Antibody mutations at the surface of a bacterial cupin

The target was a bacterial protein containing a cupin type-2 domain. Its binding site consisted mostly of loops, with a few strand residues alongside.

Target sequence: MVVHRQAFSSGNLLADLPATPGTDELIQVLASHAGNGVKIERIVSHGHATPLHEWYDQTRHEWVMVVQGEAIIAFDSERDDLHLRAGDYVDIPAHCRHRVAWTLPDTDTVWLAVFY

Starting antibody Fv: VH: QVQLVESGGGVVRPGRSLRLSCAASGFTFSYYRMNWVRQAPGKGLEWVAYIGMIPGRIYYRDSVKGRFTISRDDSKNTLYLQMNSLRTEDTAVYYCARELISRAAPYITSVGMDVWGLGTTVTVSS VL: DIVMTQSPLSLSVTPGEPASISCRSSQSLDVKYYGTMLDWYLQKPGHSPQLLIYLASVRLSGVPDRFSGSGSGTEYTLKISRVEAEDVGVYYCMQGAEIPYTFGQGTKLEIK

The two are predicted to dock like this:
Amino acid sequence: MVVHRQAFSSGNLLADLPATPGTDELIQVLASHAGNGVKIERIVSHGHATPLHEWYDQTRHEWVMVVQGEAIIAFDSERDDLHLRAGDYVDIPAHCRHRVAWTLPDTDTVWLAVFY
Amino acid sequence: QVQLVESGGGVVRPGRSLRLSCAASGFTFSYYRMNWVRQAPGKGLEWVAYIGMIPGRIYYRDSVKGRFTISRDDSKNTLYLQMNSLRTEDTAVYYCARELISRAAPYITSVGMDVWGLGTTVTVSS
Amino acid sequence: DIVMTQSPLSLSVTPGEPASISCRSSQSLDVKYYGTMLDWYLQKPGHSPQLLIYLASVRLSGVPDRFSGSGSGTEYTLKISRVEAEDVGVYYCMQGAEIPYTFGQGTKLEIK
């Protein structure tokens, strides 16, 4: 059996941003590991928000940071809304219902998300 | 061109079932919240149900909850309404309608029903 | 459920004259981050409804600029600056601020 050399990949989270915003956020898997279930994504928003009356309820924990831009995350609880700017992060526990209530309308917001 | 076409209406007796379909074309169906809205003869508009893009985001008006089931098949660009235990007060023209995705500052979300079908008539009579 | 009350329920207008339709909600339709969740629809005779205004004041692309919406909180108004023959039909306001979505009773606009 021939052993293949391990390949690595590299990039810049602020590179190759979409020229025009789409109807939905751009979501790109940067890394995933099937054995552990960890997934790392870049997410690009441009004024996108979770539709009114809808909530995310996820089976994994989500650690997410804003690399560039601004966002507001709202929770389906008495917890205050969370305003995130570049460098801010939050670790959202599994089954903690949340939504992206607002992202900057006139520029890209770039997120780094880790699902574990 | 963006289009919605309903089908499956008919005349049935109370307690029976009908299944409505709404065929969508000219847009990416999976991106949109979809609604059923009905209008009884000579009456105003009444919202029935919607199904969102996030799985499990389904809502009904109280008078149909437990009797009607909204569903979607994104691979077929089709919205459905299964109507069980039909009553005479369910008699109406049933419209399917798409919600607009607005980018009006400072928020972006589903607002307004910008595309409607022509409707399909359901008559429930004894 | 939010009750939507329209007035008048019927309106006869001379062509070229203005028209105004009011809609009142039983509670505020202002939603934090999302705006004022109030739509206006026109249903022309024999046709399905069509969207005119959303978010209380934003005109849908392709809707003539003689239509304008205003209001916030619980009071809303649709104005037509110069009524034309094609404006005949039934006008509905609708709120999307809470489930279930609810419509007003409708306002029938006729030309005299």

All structures and outcomes here came from computation, not experiment. Residues are numbered sequentially along each chain, not by an antibody scheme. Each round mutated the best design so far, called the parent.

Round 1 examined heavy-chain R57N, and the result was a large predicted gain in binding. In CDR-H2, Arg57 had rested against target Glu54 and Trp55 and hydrogen-bonded to the Trp55 backbone, but it lay near target Arg97. Asparagine kept that bond and the Glu54 contact, and probably helped by removing repulsion between positive charges. New hydrogen bonds also linked the backbones of heavy-chain Met53 and Ile54 to target Glu54, and that of light-chain Ala97 to target His53. This variant became the parent.

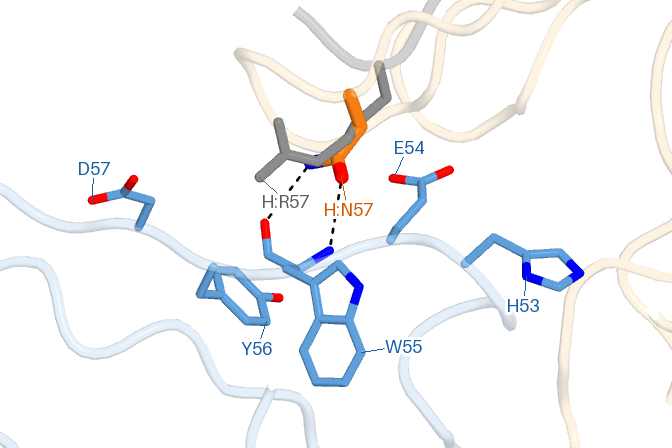
Heavy-chain R57N, with the old side chain gray, the new one orange, and target residues His53 to Asp57 blue. Here and below, any dashes link polar atoms that lie close in one sampled model; the text goes by what most predictions agree on, which may be fewer bonds.

Round 2 paired heavy-chain T109M with light-chain Y34V, and the predicted verdict was a roughly equivalent binder. In CDR-L1, Tyr34 had touched target Pro51, Leu52 and Ala101 and hydrogen-bonded to target Arg99 and the Thr50 backbone. Valine reached only Leu52. In CDR-H3, Thr109 had merely grazed the target, and methionine found no stable contact. The pose shifted, breaking the backbone bonds of heavy-chain Ile108 while bringing heavy-chain Ile101 against target Pro51. The contacts did not explain why these losses cost so little. The parent stayed.

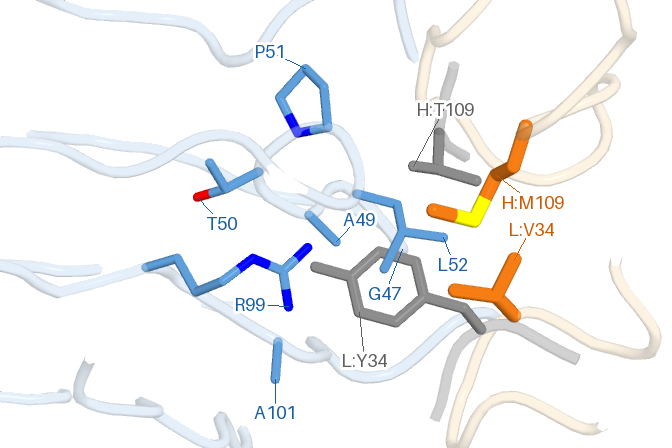
Light-chain Y34V and heavy-chain T109M, with target Gly47, Ala49 to Leu52, Arg99 and Ala101.

In round 3, heavy-chain N57L with light-chain A97Q was predicted to leave the antibody far less able to bind. Leucine still touched target Glu54 but lost the bond to the target's Trp55 backbone, as suits a side chain with no polar group. In CDR-L3, Gln97 only brushed the target, without alanine's backbone bond to target His53. Either loss could have mattered, and both mutations were dropped.

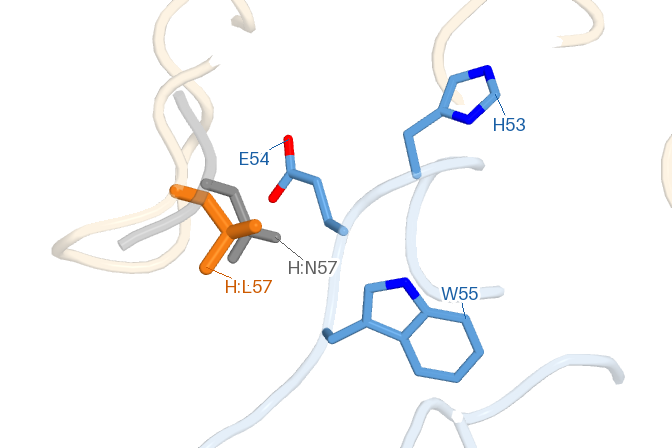
Heavy-chain N57L, with target His53, Glu54 and Trp55.

Round 4 modeled heavy-chain I54W with light-chain Y33W, which appeared to impair binding greatly. In CDR-H2, tryptophan spread beyond target Tyr56 onto Thr50, Pro51 and Glu54, but the backbone bond to Glu54 disappeared. In CDR-L1, tryptophan kept target Ile72 and Ala101 and added Trp102, but lost tyrosine's hydrogen bond to target Asp81. The salt bridge from light-chain Lys32 to Asp81 went too. Extra bulk seemed a poor exchange for polar contacts, and the pair was discarded.

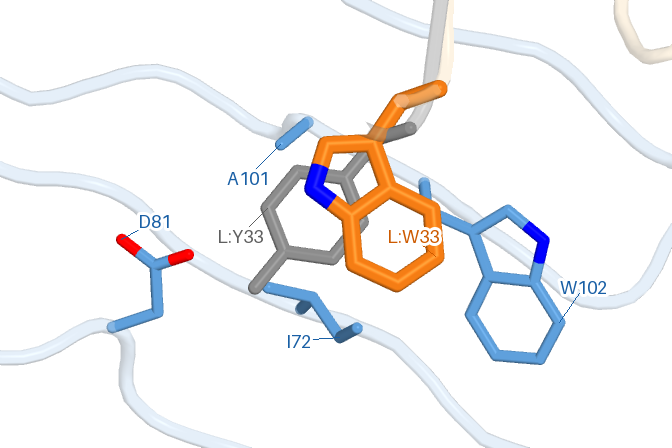
Light-chain Y33W, with target Ile72, Asp81, Ala101 and Trp102.

With heavy-chain G52Y in round 5, predicted binding stayed about where it was. Despite its size, tyrosine only skimmed target Glu54, as this CDR-H2 glycine had. Light-chain Ala97 lost its bond to target His53 at no evident cost. The parent was unchanged.

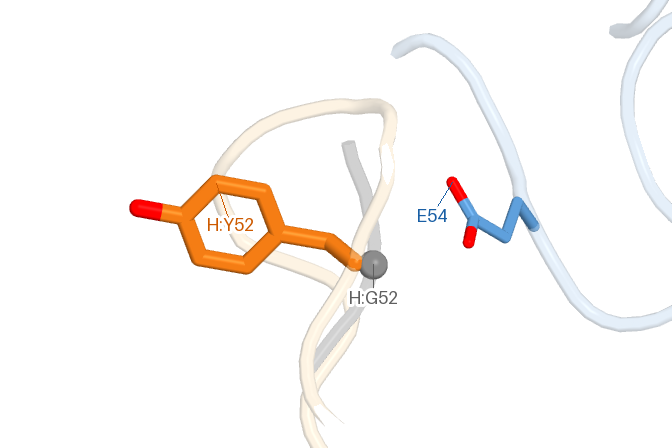
Heavy-chain G52Y, with target Glu54.

The round 6 antibody carried heavy-chain Y31S and M53T, and it outperformed the parent in predicted binding. In CDR-H1, Tyr31 had leaned on target Thr23 and Asp24, whereas serine hydrogen-bonded to Asp24, whose carboxylate is a natural partner for a hydroxyl. In CDR-H2, Thr53 gave up methionine's contact with target Pro51 but kept the backbone bond to target Glu54. Neither mutation could be credited alone, and both were carried forward.

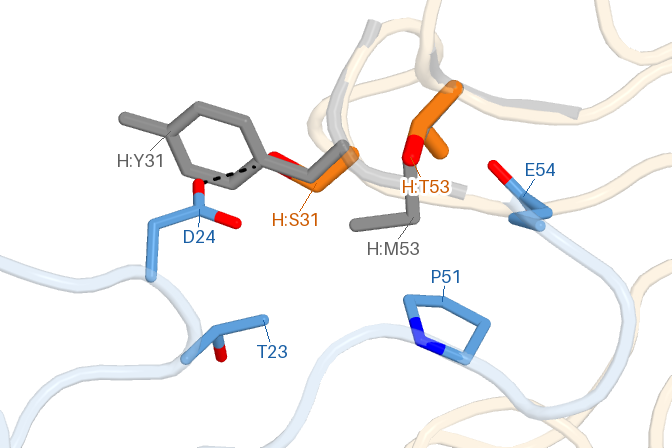
Heavy-chain Y31S and M53T, with target Thr23, Asp24, Pro51 and Glu54.

Round 7 examined heavy-chain R103G, and the result was a predicted loss. This CDR-H3 arginine had hydrogen-bonded to the backbones of target Pro21 and Gly22, which glycine did not reach. Heavy-chain Ile101 and Ser110 also lost their packing, suggesting a less settled loop. New hydrogen bonds from heavy-chain Tyr50 and Thr53 apparently did not compensate, and the arginine stayed.

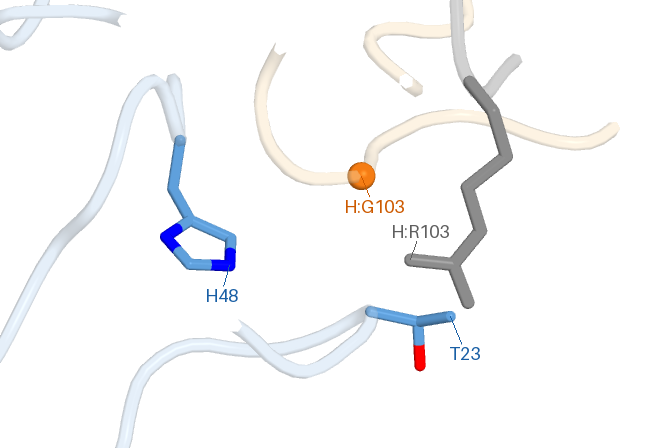
Heavy-chain R103G, with the old binder laid onto the new pose beside target Thr23 and His48.

Round 8 combined heavy-chain Y50K and N57D, and the predicted verdict was a severely impaired binder. Lysine, like the CDR-H2 tyrosine it replaced, hardly met the target. Aspartate kept asparagine's contacts but put a negative charge beside target Glu54. Repulsion was a plausible cause, though the lysine may have contributed. Heavy-chain Ser31 and Arg33 and light-chain Tyr34 also lost hydrogen bonds. Neither mutation was kept.

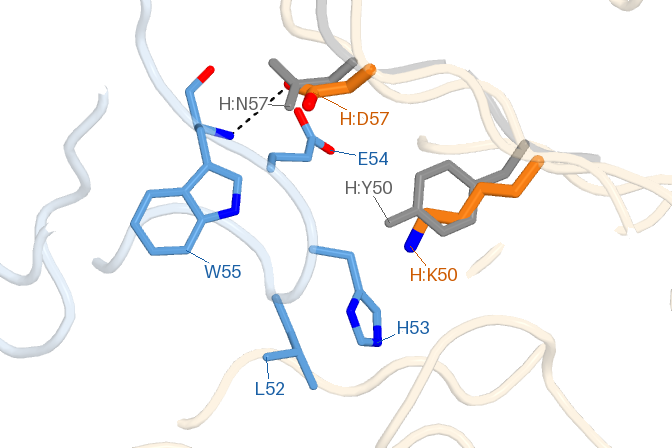
Heavy-chain Y50K and N57D, with target Leu52 to Trp55.

In round 9, heavy-chain I54M was predicted to leave the antibody less able to bind. Methionine lay along target Glu54, Trp55 and Tyr56 but, like tryptophan earlier, lost the backbone bond to Glu54. Branched isoleucine may have held the backbone in a better position, and it was retained.

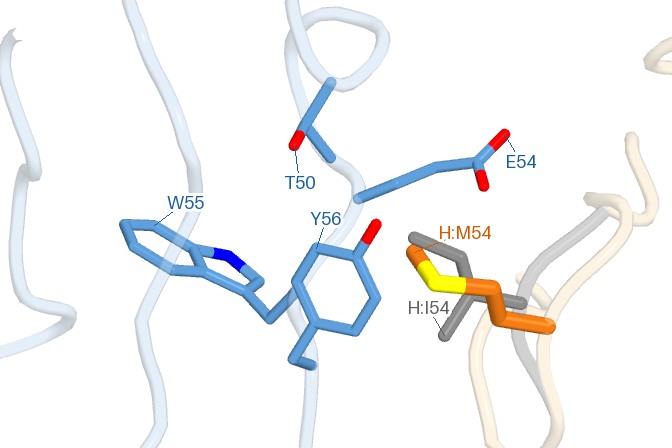
Heavy-chain I54M, with target Thr50, Glu54, Trp55 and Tyr56.

Round 10 modeled light-chain G96S, which appeared to leave binding essentially unaffected. This CDR-L3 position bonded to target His53 through its backbone, which serine could do too. Heavy-chain Arg103 lost its bond to target Gly22, and the parent stood.

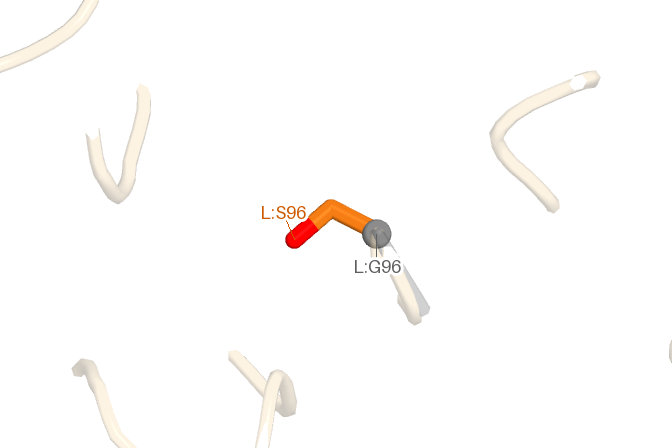
Light-chain G96S, with no target residue close enough to draw.

With heavy-chain R33V in round 11, predicted binding got better. In CDR-H1, Arg33 had formed a salt bridge with target Glu54 and a hydrogen bond to the target's Leu52 backbone. Valine instead sat against the nonpolar ring of target Pro51. Heavy-chain Tyr50 now packed against target His53 and Glu54, and heavy-chain Thr53 gained a bond to Glu54, although light-chain Tyr34 and Ala97 lost bonds. The smaller residue may have let its neighbors settle closer. This variant became the parent.

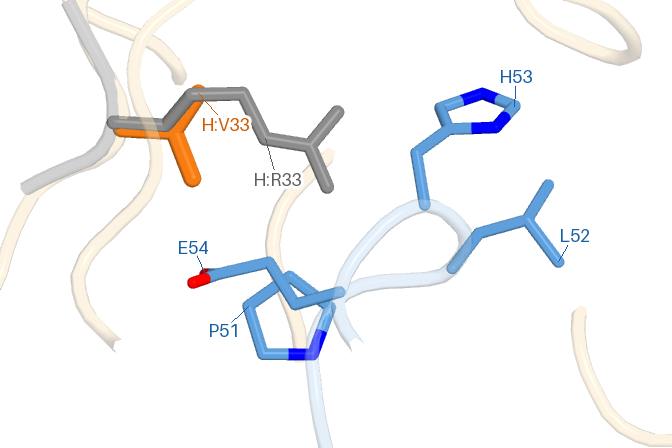
Heavy-chain R33V, with target Pro51 to Glu54.

The round 12 antibody carried heavy-chain Y59W and light-chain I99V, and it roughly matched the parent in predicted binding. Tryptophan in CDR-H2 preserved the hydrogen bond to the target's His53 backbone but lost tyrosine's packing there. Valine in CDR-L3 touched that histidine as isoleucine had. Neither conservative swap was adopted.

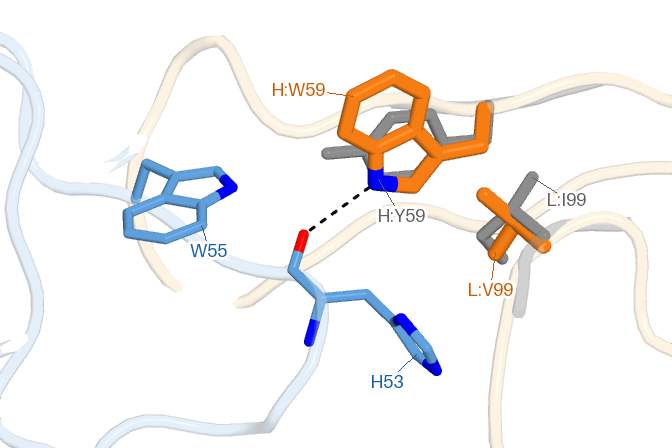
Heavy-chain Y59W and light-chain I99V, with target His53 and Trp55.

Round 13 examined light-chain Y34I, and the prediction was near parity with the parent. Isoleucine lost tyrosine's contacts with target Ala49, Thr50 and Ala101 but, like valine earlier, kept target Leu52. Covering that hydrophobic leucine may have been this position's main job. Tyrosine remained.

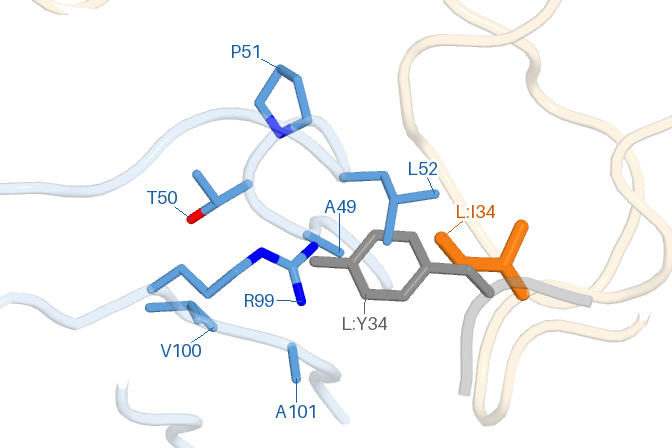
Light-chain Y34I, with target Ala49 to Leu52 and Arg99 to Ala101.

Round 14 introduced heavy-chain I108H, and the predicted verdict was a comparable binder. Both residues packed against target Gly47 and His48 and paired backbone to backbone with target Gly47 and Ala49, so side-chain identity seemed secondary at this CDR-H3 position. Heavy-chain Arg103 lost its bond to target Pro21, and the mutation was not kept.

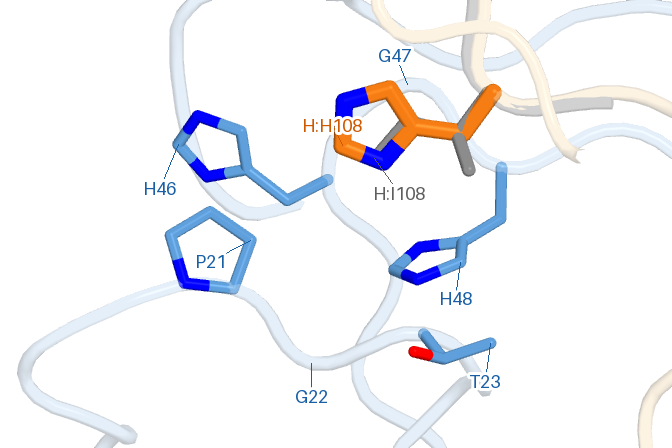
Heavy-chain I108H, with target Pro21 to Thr23 and His46 to His48.

The best design came from round 11. It carried heavy-chain Y31S, R33V, M53T and R57N, and was predicted to bind far better than the start.

Final sequence: VH: QVQLVESGGGVVRPGRSLRLSCAASGFTFSSYVMNWVRQAPGKGLEWVAYIGTIPGNIYYRDSVKGRFTISRDDSKNTLYLQMNSLRTEDTAVYYCARELISRAAPYITSVGMDVWGLGTTVTVSS VL: DIVMTQSPLSLSVTPGEPASISCRSSQSLDVKYYGTMLDWYLQKPGHSPQLLIYLASVRLSGVPDRFSGSGSGTEYTLKISRVEAEDVGVYYCMQGAEIPYTFGQGTKLEIK

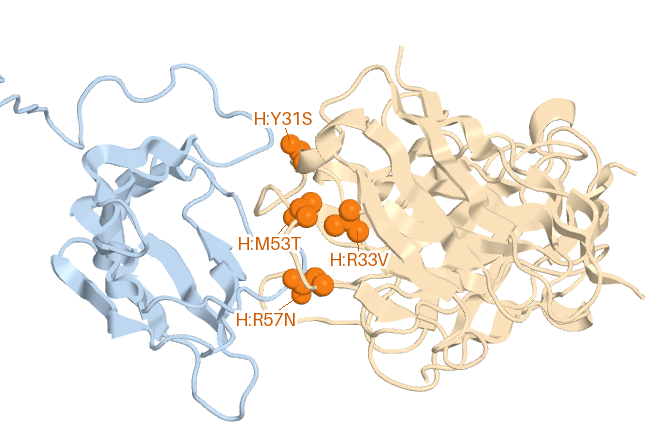
The whole final complex, with the target pale blue, the binder pale orange and side chains that differ from the start as orange spheres.

Overall, the predictions favored compact, uncharged residues facing the target loop from Pro51 to Tyr56. On the heavy chain, that meant asparagine at 57, isoleucine at 54, valine at 33, and serine at 31 together with threonine at 53. They also favored keeping heavy-chain Arg103, which reached the target backbone. Light-chain Lys32 and Tyr33 held target Asp81, while light-chain 34 tolerated smaller hydrophobic residues against target Leu52. Heavy-chain 108 and light-chain 96, which bonded through their backbones, accepted the substitutions tried.

The predictions disfavored designs with a charge or leucine at heavy-chain 57, methionine or tryptophan at heavy-chain 54, or glycine at heavy-chain 103, though some of these appeared only in paired mutations. Preserving the CDR-H2 hydrogen bonds to target Glu54 and Trp55, without like charges nearby, appeared to matter more than adding bulk.